# Side-chain changes in a minibinder against a bacterial EndoU nuclease domain

The target is a bacterial EndoU nuclease domain-containing protein from Pseudomonadaceae, possibly represented here by a single domain.

Target sequence: MASLFSPGRGAGSKPSESGAKTTGKDYVDILSPDAKQHILYGDKPGSGGHMWPGQPGKTVFPQSWSADKIVHEVGDIATSPSTKWYAQTGTGGIYTGKGDPAKWVAYEVRDGVRMRVVYQPATGKVITAFPDNAPIPPYKPIK

Starting binder sequence: LAEEAERVVESLPSSDPETKRIVKRRIREAAASGSARNLAKVEKALRKARRIKRAGLDSDRIDQLLDEILNILDEN

Structure prediction before any mutation:
Amino acid sequence: MASLFSPGRGAGSKPSESGAKTTGKDYVDILSPDAKQHILYGDKPGSGGHMWPGQPGKTVFPQSWSADKIVHEVGDIATSPSTKWYAQTGTGGIYTGKGDPAKWVAYEVRDGVRMRVVYQPATGKVITAFPDNAPIPPYKPIK
Amino acid sequence: LAEEAERVVESLPSSDPETKRIVKRRIREAAASGSARNLAKVEKALRKARRIKRAGLDSDRIDQLLDEILNILDEN
Repeated sequence: MASLFSPGRGAGSKPSESGAKTTGKDYVDILSPDAKQHILYGDKPGSGGHMWPGQPGKTVFPQSWSADKIVHEVGDIATSPSTKWYAQTGTGGIYTGKGDPAKWVAYEVRDGVRMRVVYQPATGKVITAFPDNAPIPPYKPIK
Repeated sequence: LAEEAERVVESLPSSDPETKRIVKRRIREAAASGSARNLAKVEKALRKARRIKRAGLDSDRIDQLLDEILNILDEN
């Protein structure tokens, strides 16, 4: 359907429009090893991530969710064409008004877990994801 | 005053050093341009971030607040 030259809309800015592939179960095109490490286990020894049992002060995916399950749900949310993205920084572009790389955010419910997924269109990568039931700020929708 | 805000940003337990670098740069720019209203909003957001740090809470929340600060500074 969409041609290789679909220049009308941030030219592949959304993951579903950029040709990002599901590539089996590990979503290597959109989820770097560093992002997976950050989401699952945290950034430092003993810091904990969002995989059970987590750490105090972090939201935690259910104990029944394996690392593979978490990666799958994050990747599926990020690559789904039905996902609604919002501007966490900026006003909806790939860059902010001052030219910094923008961050986009999505909120989706998977198996009873409301998940927050943060994506950076300038790099084509997910930045982080975690269960999040906090009030959602009034972000502007990405068209 | 801008130097103090930058020191607070540097002290925050962020998992995103690039965002910290950008925030510090935009704070300096706002101070140089005399954007007092936006710096006051930044200071308020930084007080919130320090409370989260004291509570030992998640670096992802700190990173979210840094993004809020970027949005304040982007409006200049």

None of these binders was made or assayed; all structures and effects on binding are computed predictions.

## Round 1: D58->H, D60->N, R61->Q

Together, D58->H, D60->N and R61->Q were predicted to weaken binding greatly relative to the starting design. Binder loop residue D58 had formed a salt bridge with target K58, whereas histidine only grazed target G57. In helix 4, D60 had hydrogen-bonded to target H38 and H50, but asparagine kept only the packing against F130. Glutamine at 61 lost the arginine's contact with target F130 and its salt bridge to D132. Removing these neighboring charges probably cost electrostatic complementarity, and the starting design remained the running best.

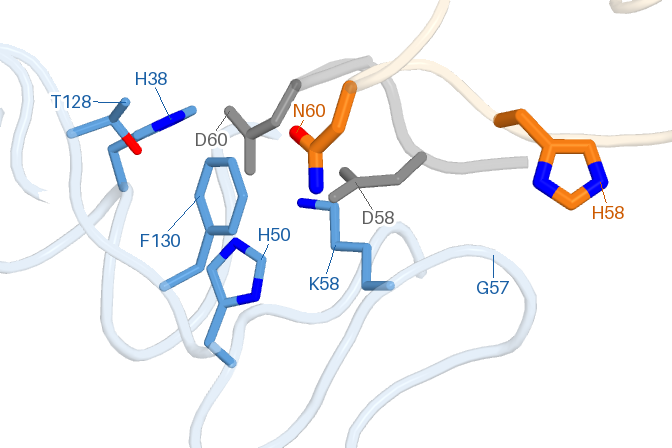
Binder changes D60->N and D58->H beside target H38, H50, G57, K58, T128 and F130, with old side chains gray, new ones orange and target residues blue. The close-ups each come from a single predicted structure, whose polar contacts are dashed; the text goes by what most predictions agree on, which may be fewer bonds.

## Round 2: I22->F, R25->Y, D60->E

The combination of I22->F, R25->Y and D60->E was predicted to destabilize the complex severely and was dropped. In binder helix 2, I22 had rested against target D100 and R25 had paired with its charge. Tyrosine cannot form that salt bridge, and glutamate at 60 carries its carboxylate farther out than aspartate. However, the variant could not be placed reliably on the target, so its contacts offered no explanation.

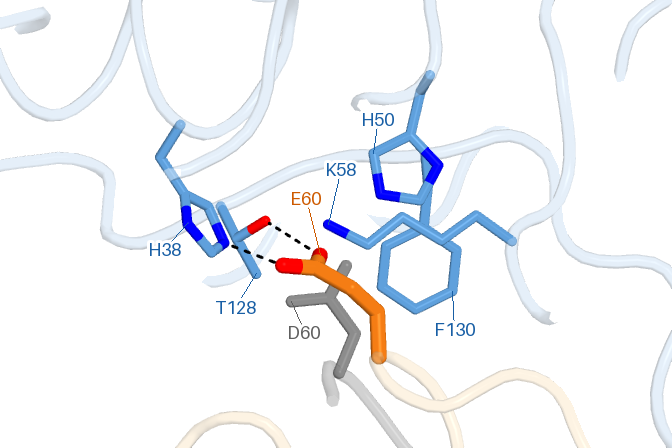
Binder D60->E with target H38, H50, K58, T128 and F130.

## Round 3: L57->F, L73->Y, N76->D

A variant carrying L57->F, L73->Y and N76->D was predicted to impair binding. Binder loop residue L57 had lain against target G57, but phenylalanine found no lasting partner. Tyrosine at 73 in helix 4 only brushed target K98, as leucine had, and the terminal aspartate lost the asparagine's faint contact with that lysine. Packing also disappeared between binder R61 and target F130, and between binder D74 and target T96 and G97. The larger rings appeared to add no useful contact, and the changes were discarded.

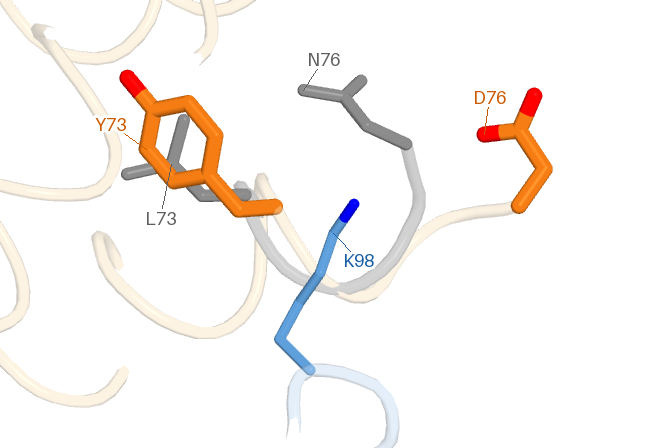
Binder L73->Y and N76->D near target K98.

## Round 4: R61->K, L70->A, L73->P

Introducing R61->K, L70->A and L73->P was predicted to diminish binding sharply. Lysine preserved the salt bridge to target D132 but not the packing against F130. Binder positions 70 and 73 lost their marginal contacts with target D100 and K98. Binder R26 gave up its bonds to K98 and D100, while binder E29 gained a salt bridge with K98. Proline lacks a backbone amide hydrogen and may have distorted the end of helix 4, although its effect was not isolated. The starting design stayed in place.

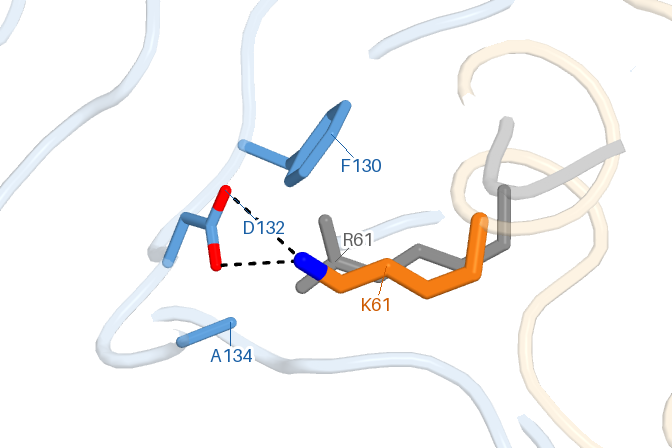
Binder R61->K with target F130, D132 and A134.

## Round 5: L65->F

On its own, L65->F was predicted to strengthen binding. Neither leucine nor phenylalanine at this helix 4 position made persistent contact with the target. Elsewhere, binder D58 gained packing against target G57, and binder D74 lost it against T96. These shifts did not clearly explain the gain; the larger ring may have acted through the binder's own packing. This variant became the running best.

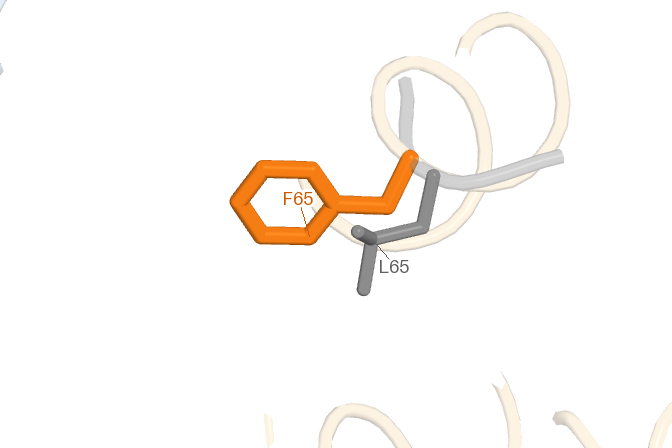
Binder L65->F, with no target residue near enough to draw.

## Round 6: D58->E

D58->E was predicted to leave binding essentially unchanged. Like aspartate, glutamate lay against target G57 and K58 and formed a salt bridge with the lysine. Binder D60 also picked up a hydrogen bond to target T128. The loop apparently accommodated either length of acidic side chain, and D58 was retained.

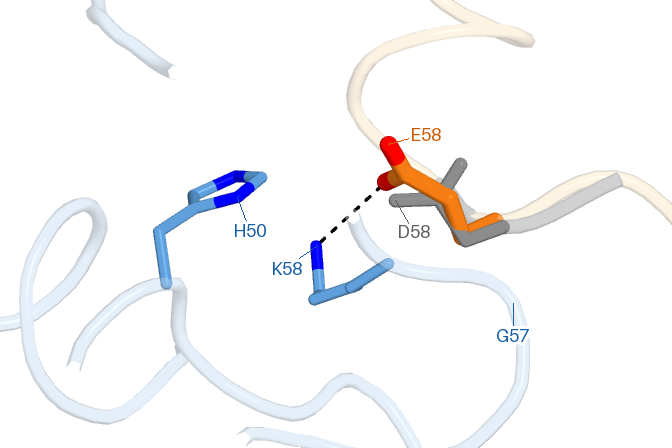
Binder D58->E beside target H50, G57 and K58.

## Round 7: E68->K, L70->D, N71->H

In helix 4, E68->K, L70->D and N71->H were jointly predicted to impair binding severely. Binder N71 had hydrogen-bonded to the backbone of target Q88 and G90 and leaned on T89; histidine merely skimmed Q88. Aspartate at 70 put a negative charge near target D100, and lysine at 68 lost a tenuous contact with P137. Binder R26 traded its hydrogen bond to the K98 backbone for one to target T96. Lost backbone bonds and charge repulsion were both plausible causes, and the set was rejected.

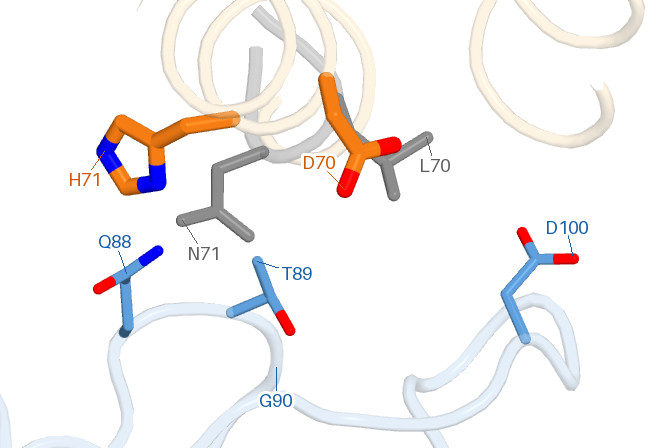
Binder N71->H and L70->D with target Q88, T89, G90 and D100.

## Round 8: D60->N

Made alone, D60->N was predicted to weaken binding. In the running best, D60 hydrogen-bonded to target H38 and H50, formed a salt bridge with K58 and sat against F130. Asparagine kept the H50 and F130 contacts but lost those with H38 and K58. Because the side chains are nearly identical in shape, the result suggested that the carboxylate itself mattered among these histidine and lysine partners. Aspartate was kept.

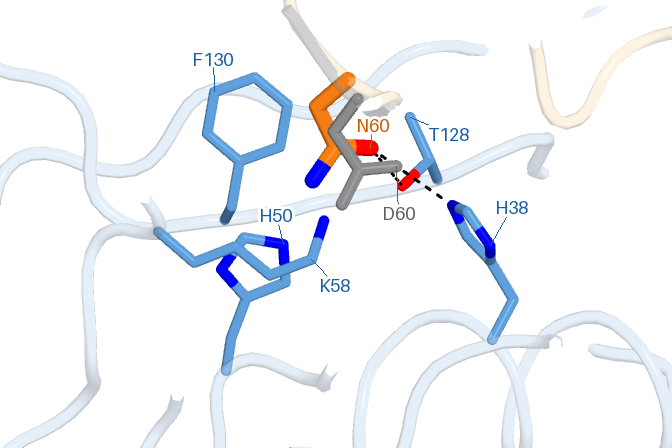
Binder D60->N among target H38, H50, K58, T128 and F130.

## Round 9: S15->P, D60->S, L73->Q

With S15->P, D60->S and L73->Q, the prediction was for a greatly destabilized complex. Binder loop residue S15 had been only loosely in touch with target H38 and D43, as had L73 with K98. Serine at 60 removed the carboxylate that engaged target H38, H50 and K58, making it a likely contributor. No dependable binding geometry emerged, so the new contacts could not be assessed, and the running best stood.

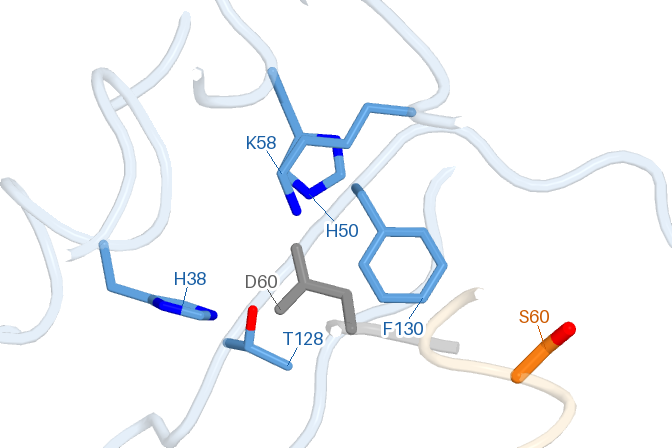
Binder D60->S, with the variant overlaid on the earlier design's pose, beside target H38, H50, K58, T128 and F130.

## Round 10: D16->N, R26->K, E75->D

D16->N, R26->K and E75->D were predicted to diminish binding greatly and were not carried forward. Neutralizing binder loop residue D16 removed its salt bridge with target K103. Lysine at 26 in helix 2 still paired with target D100, but lost the arginine's packing and backbone hydrogen bond at K98, perhaps because an amine spans less than a guanidinium group. Position 75 stayed clear of the target. Binder D60 gained contacts with target H38 and T128 but lost its salt bridge to K58.

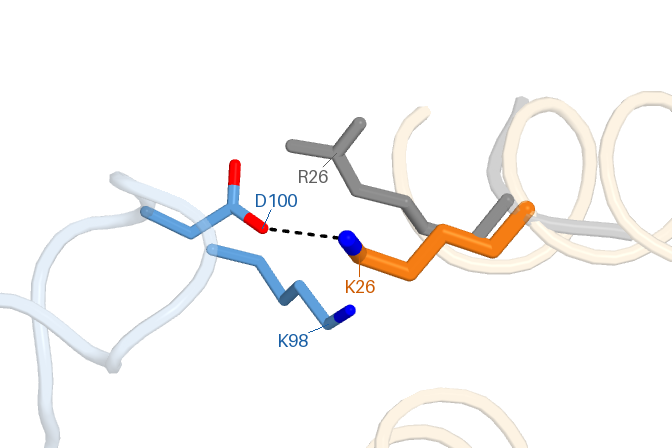
Binder R26->K with target K98 and D100.

## Round 11: E75->K

The charge reversal E75->K was predicted to have little effect on binding. Glutamate in the binder's terminal loop had no regular target partner, and lysine came only fleetingly near target K98. Binder D74 gained a hydrogen bond to target T96. Position 75 was probably too peripheral for its charge to matter much, and the running best kept E75.

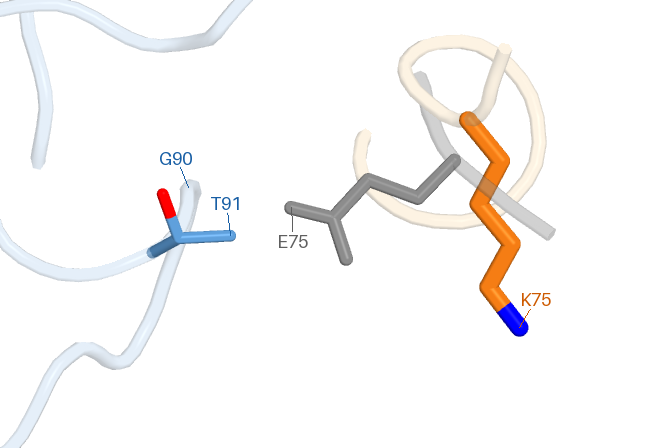
Binder E75->K near target G90 and T91.

## Round 12: S59->Q, L70->K, D74->E

Combining S59->Q, L70->K and D74->E in helix 4 was predicted to impair binding. Lysine at 70 turned a glancing contact with target D100 into packing and a salt bridge. However, glutamate at 74 lost the aspartate's hydrogen bonds to the backbone of target G97 and K98, and its charge lay near D100. Position 59 only exchanged a faint contact with target K58 for one with D43. Hydrogen bonds from binder T19 to target K103 and from binder R26 to K98 also vanished. These losses may have outweighed the new ion pair, and the changes were dropped.

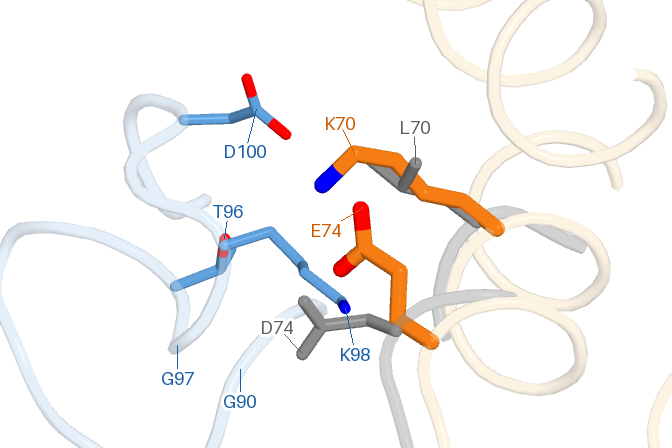
Binder D74->E and L70->K with target G90, T96, G97, K98 and D100.

## Round 13: K44->R, R54->A, S59->D

Together, K44->R, R54->A and S59->D were predicted to boost binding. Binder positions 44 and 54 in helix 3 had no sustained target contact before or after. Where S59 had only grazed target K58, aspartate formed a salt bridge, despite lying near the negatively charged target D43. Binder D60 gained packing against target H38 and a hydrogen bond to T128, although binder T19, N71 and D74 each lost some contact. A more acidic patch around target K58 was a plausible explanation, but the helix 3 changes could have contributed. All three joined L65->F in the new running best.

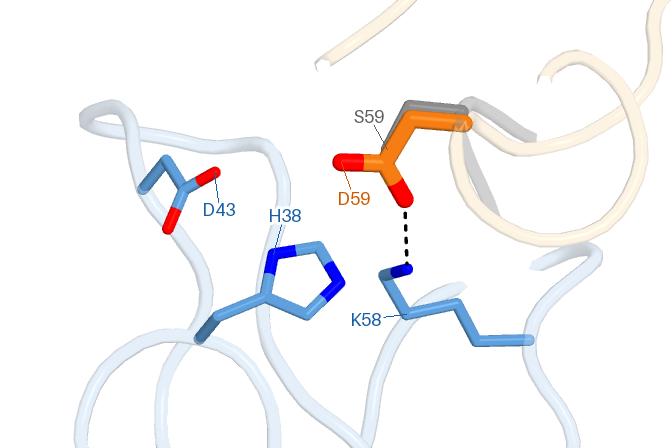
Binder S59->D beside target H38, D43 and K58.

## Round 14: N71->R

N71->R was predicted to destabilize the complex, so asparagine was retained. Binder N71 had hydrogen-bonded to the backbone of target Q88 and G90, whereas arginine reached that of A87 and Q88. Like histidine in round 7, it failed to keep the G90 bond, suggesting that a compact amide fitted this target loop better than larger side chains.

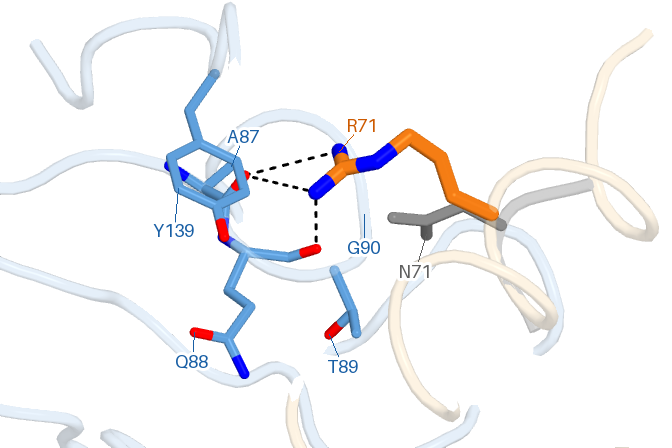
Binder N71->R with target A87, Q88, T89, G90 and Y139.

## Round 15: V8->I

For V8->I, no appreciable change in binding was predicted. This position in binder helix 1 did not engage the target with either side chain. The added methylene was apparently tolerated, and the running best was unchanged.

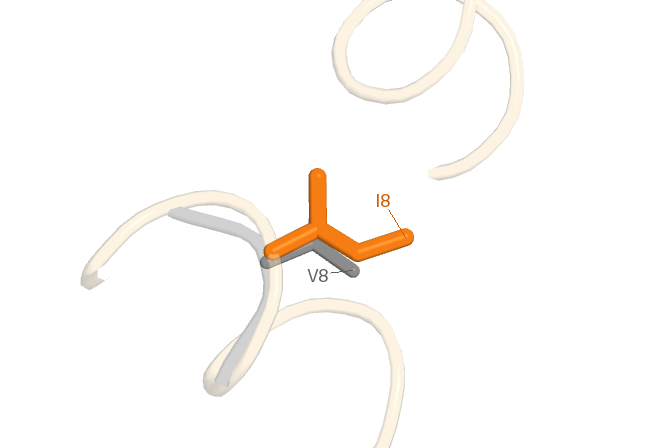
Binder V8->I, with no target residue within drawing range.

## Round 16: D60->T

The single change D60->T was predicted to weaken binding greatly. Aspartate had hydrogen-bonded to target H38, H50 and T128 and formed a salt bridge with K58. Threonine rested against H50 and F130 but made none of those polar interactions. Its short, neutral, branched side chain seemed an even poorer substitute than asparagine, which had preserved the H50 bond. D60 was kept.

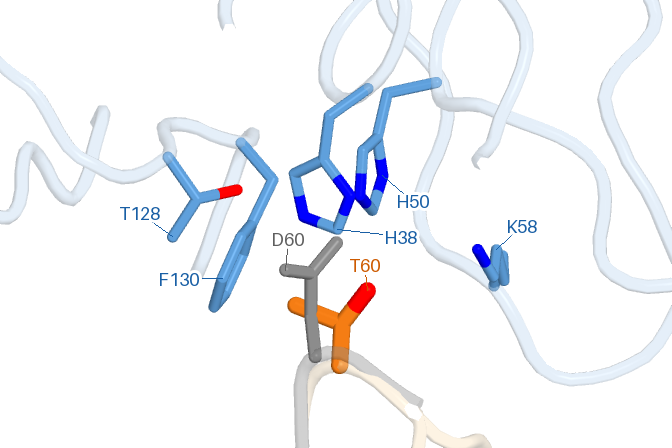
Binder D60->T among target H38, H50, K58, T128 and F130.

## Round 17: D58->S, R61->N, D67->Q

A large impairment of binding was predicted for D58->S, R61->N and D67->Q. These changes removed salt bridges with target K58, D132 and K103, respectively. Serine instead hydrogen-bonded to the backbone of target P56 and, through its own backbone, to G57. Asparagine bonded to target T59 and lay against K58 and F130. Glutamine at 67 in helix 4 preserved packing with target Q88, T89 and K103 but lost the hydrogen bond to Q88. New hydrogen bonds, including those from binder Q64 to target R116 and binder E68 to target Y139, apparently could not replace the charge pairs. The variant was set aside.

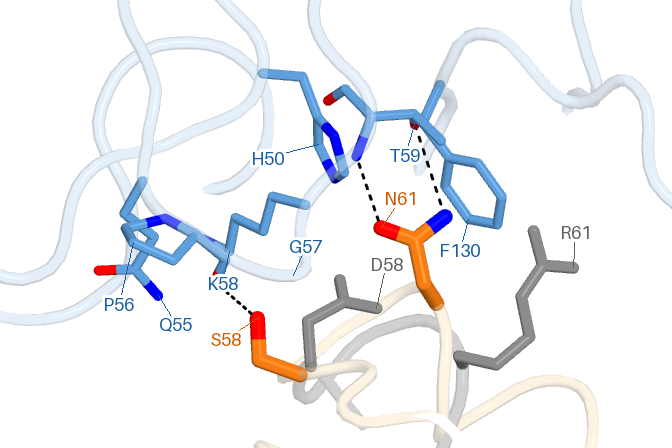
Binder R61->N and D58->S with target H50, Q55, P56, G57, K58, T59 and F130.

## Round 18: D58->G, R61->V, E68->D

D58->G, R61->V and E68->D were predicted to diminish binding steeply. Glycine made a backbone hydrogen bond with target G57 but gave up the salt bridge to K58. Valine lost the salt bridge to target D132, and the shorter acid at 68 no longer brushed P137 and Y139. Binder D60 also lost packing against target H38. As in rounds 1 and 17, positions 58 and 61 were neutralized together, so their contributions could not be separated. None of these changes was kept.

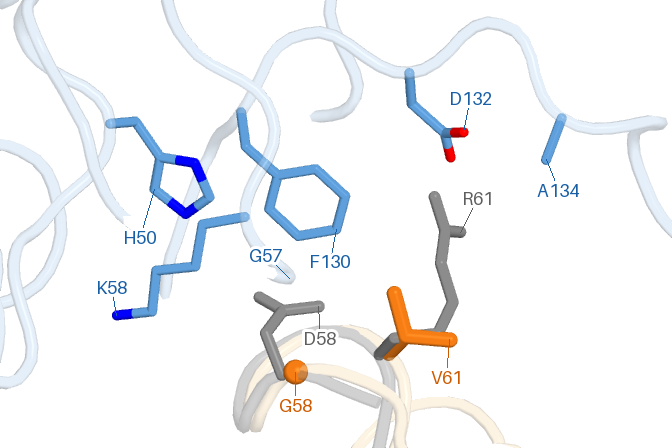
Binder D58->G and R61->V with target H50, G57, K58, F130, D132 and A134.

## Final design

The best design overall came from round 13 and carried K44->R, R54->A, S59->D and L65->F. Together, these changes were predicted to strengthen binding greatly over the starting design, and the interface was modelled with confidence.

Final binder sequence: LAEEAERVVESLPSSDPETKRIVKRRIREAAASGSARNLAKVERALRKARRIKAAGLDDDRIDQFLDEILNILDEN

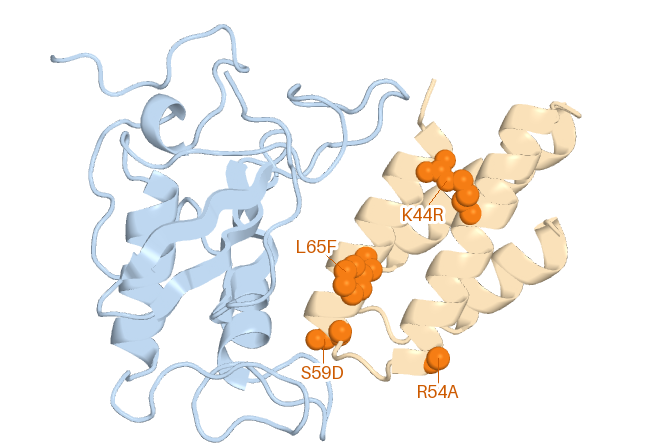
The whole final complex, with the target pale blue, the binder pale orange and side chains that differ from the start shown as orange spheres.

## What the predictions favor against this target

The predictions favored a largely polar, charge-matched interface. The clearest preference was for aspartate at binder position 60, facing target H38, H50, K58, T128 and F130; asparagine and threonine each weakened predicted binding on their own. Acids at binder positions 58 and 59 also paired with target K58, and position 58 accepted aspartate or glutamate.

Farther along helix 4, asparagine at 71 suited the backbone of target Q88 and G90. Phenylalanine was favored over leucine at 65, although it did not engage the target. Evidence from combined changes also supported keeping binder R61 opposite target D132, binder D16 and D67 opposite target K103, and binder R25, R26 and D74 by the target's K98–D100 loop. Binder positions 8 and 75 tolerated the substitutions tried.

The predictions argued against neutralizing the paired charges, even in exchange for new hydrogen bonds, and against enlarging position 71. Less certainly, they disfavored an acid at 70 beside target D100, a longer acid at 74 and proline near the end of helix 4.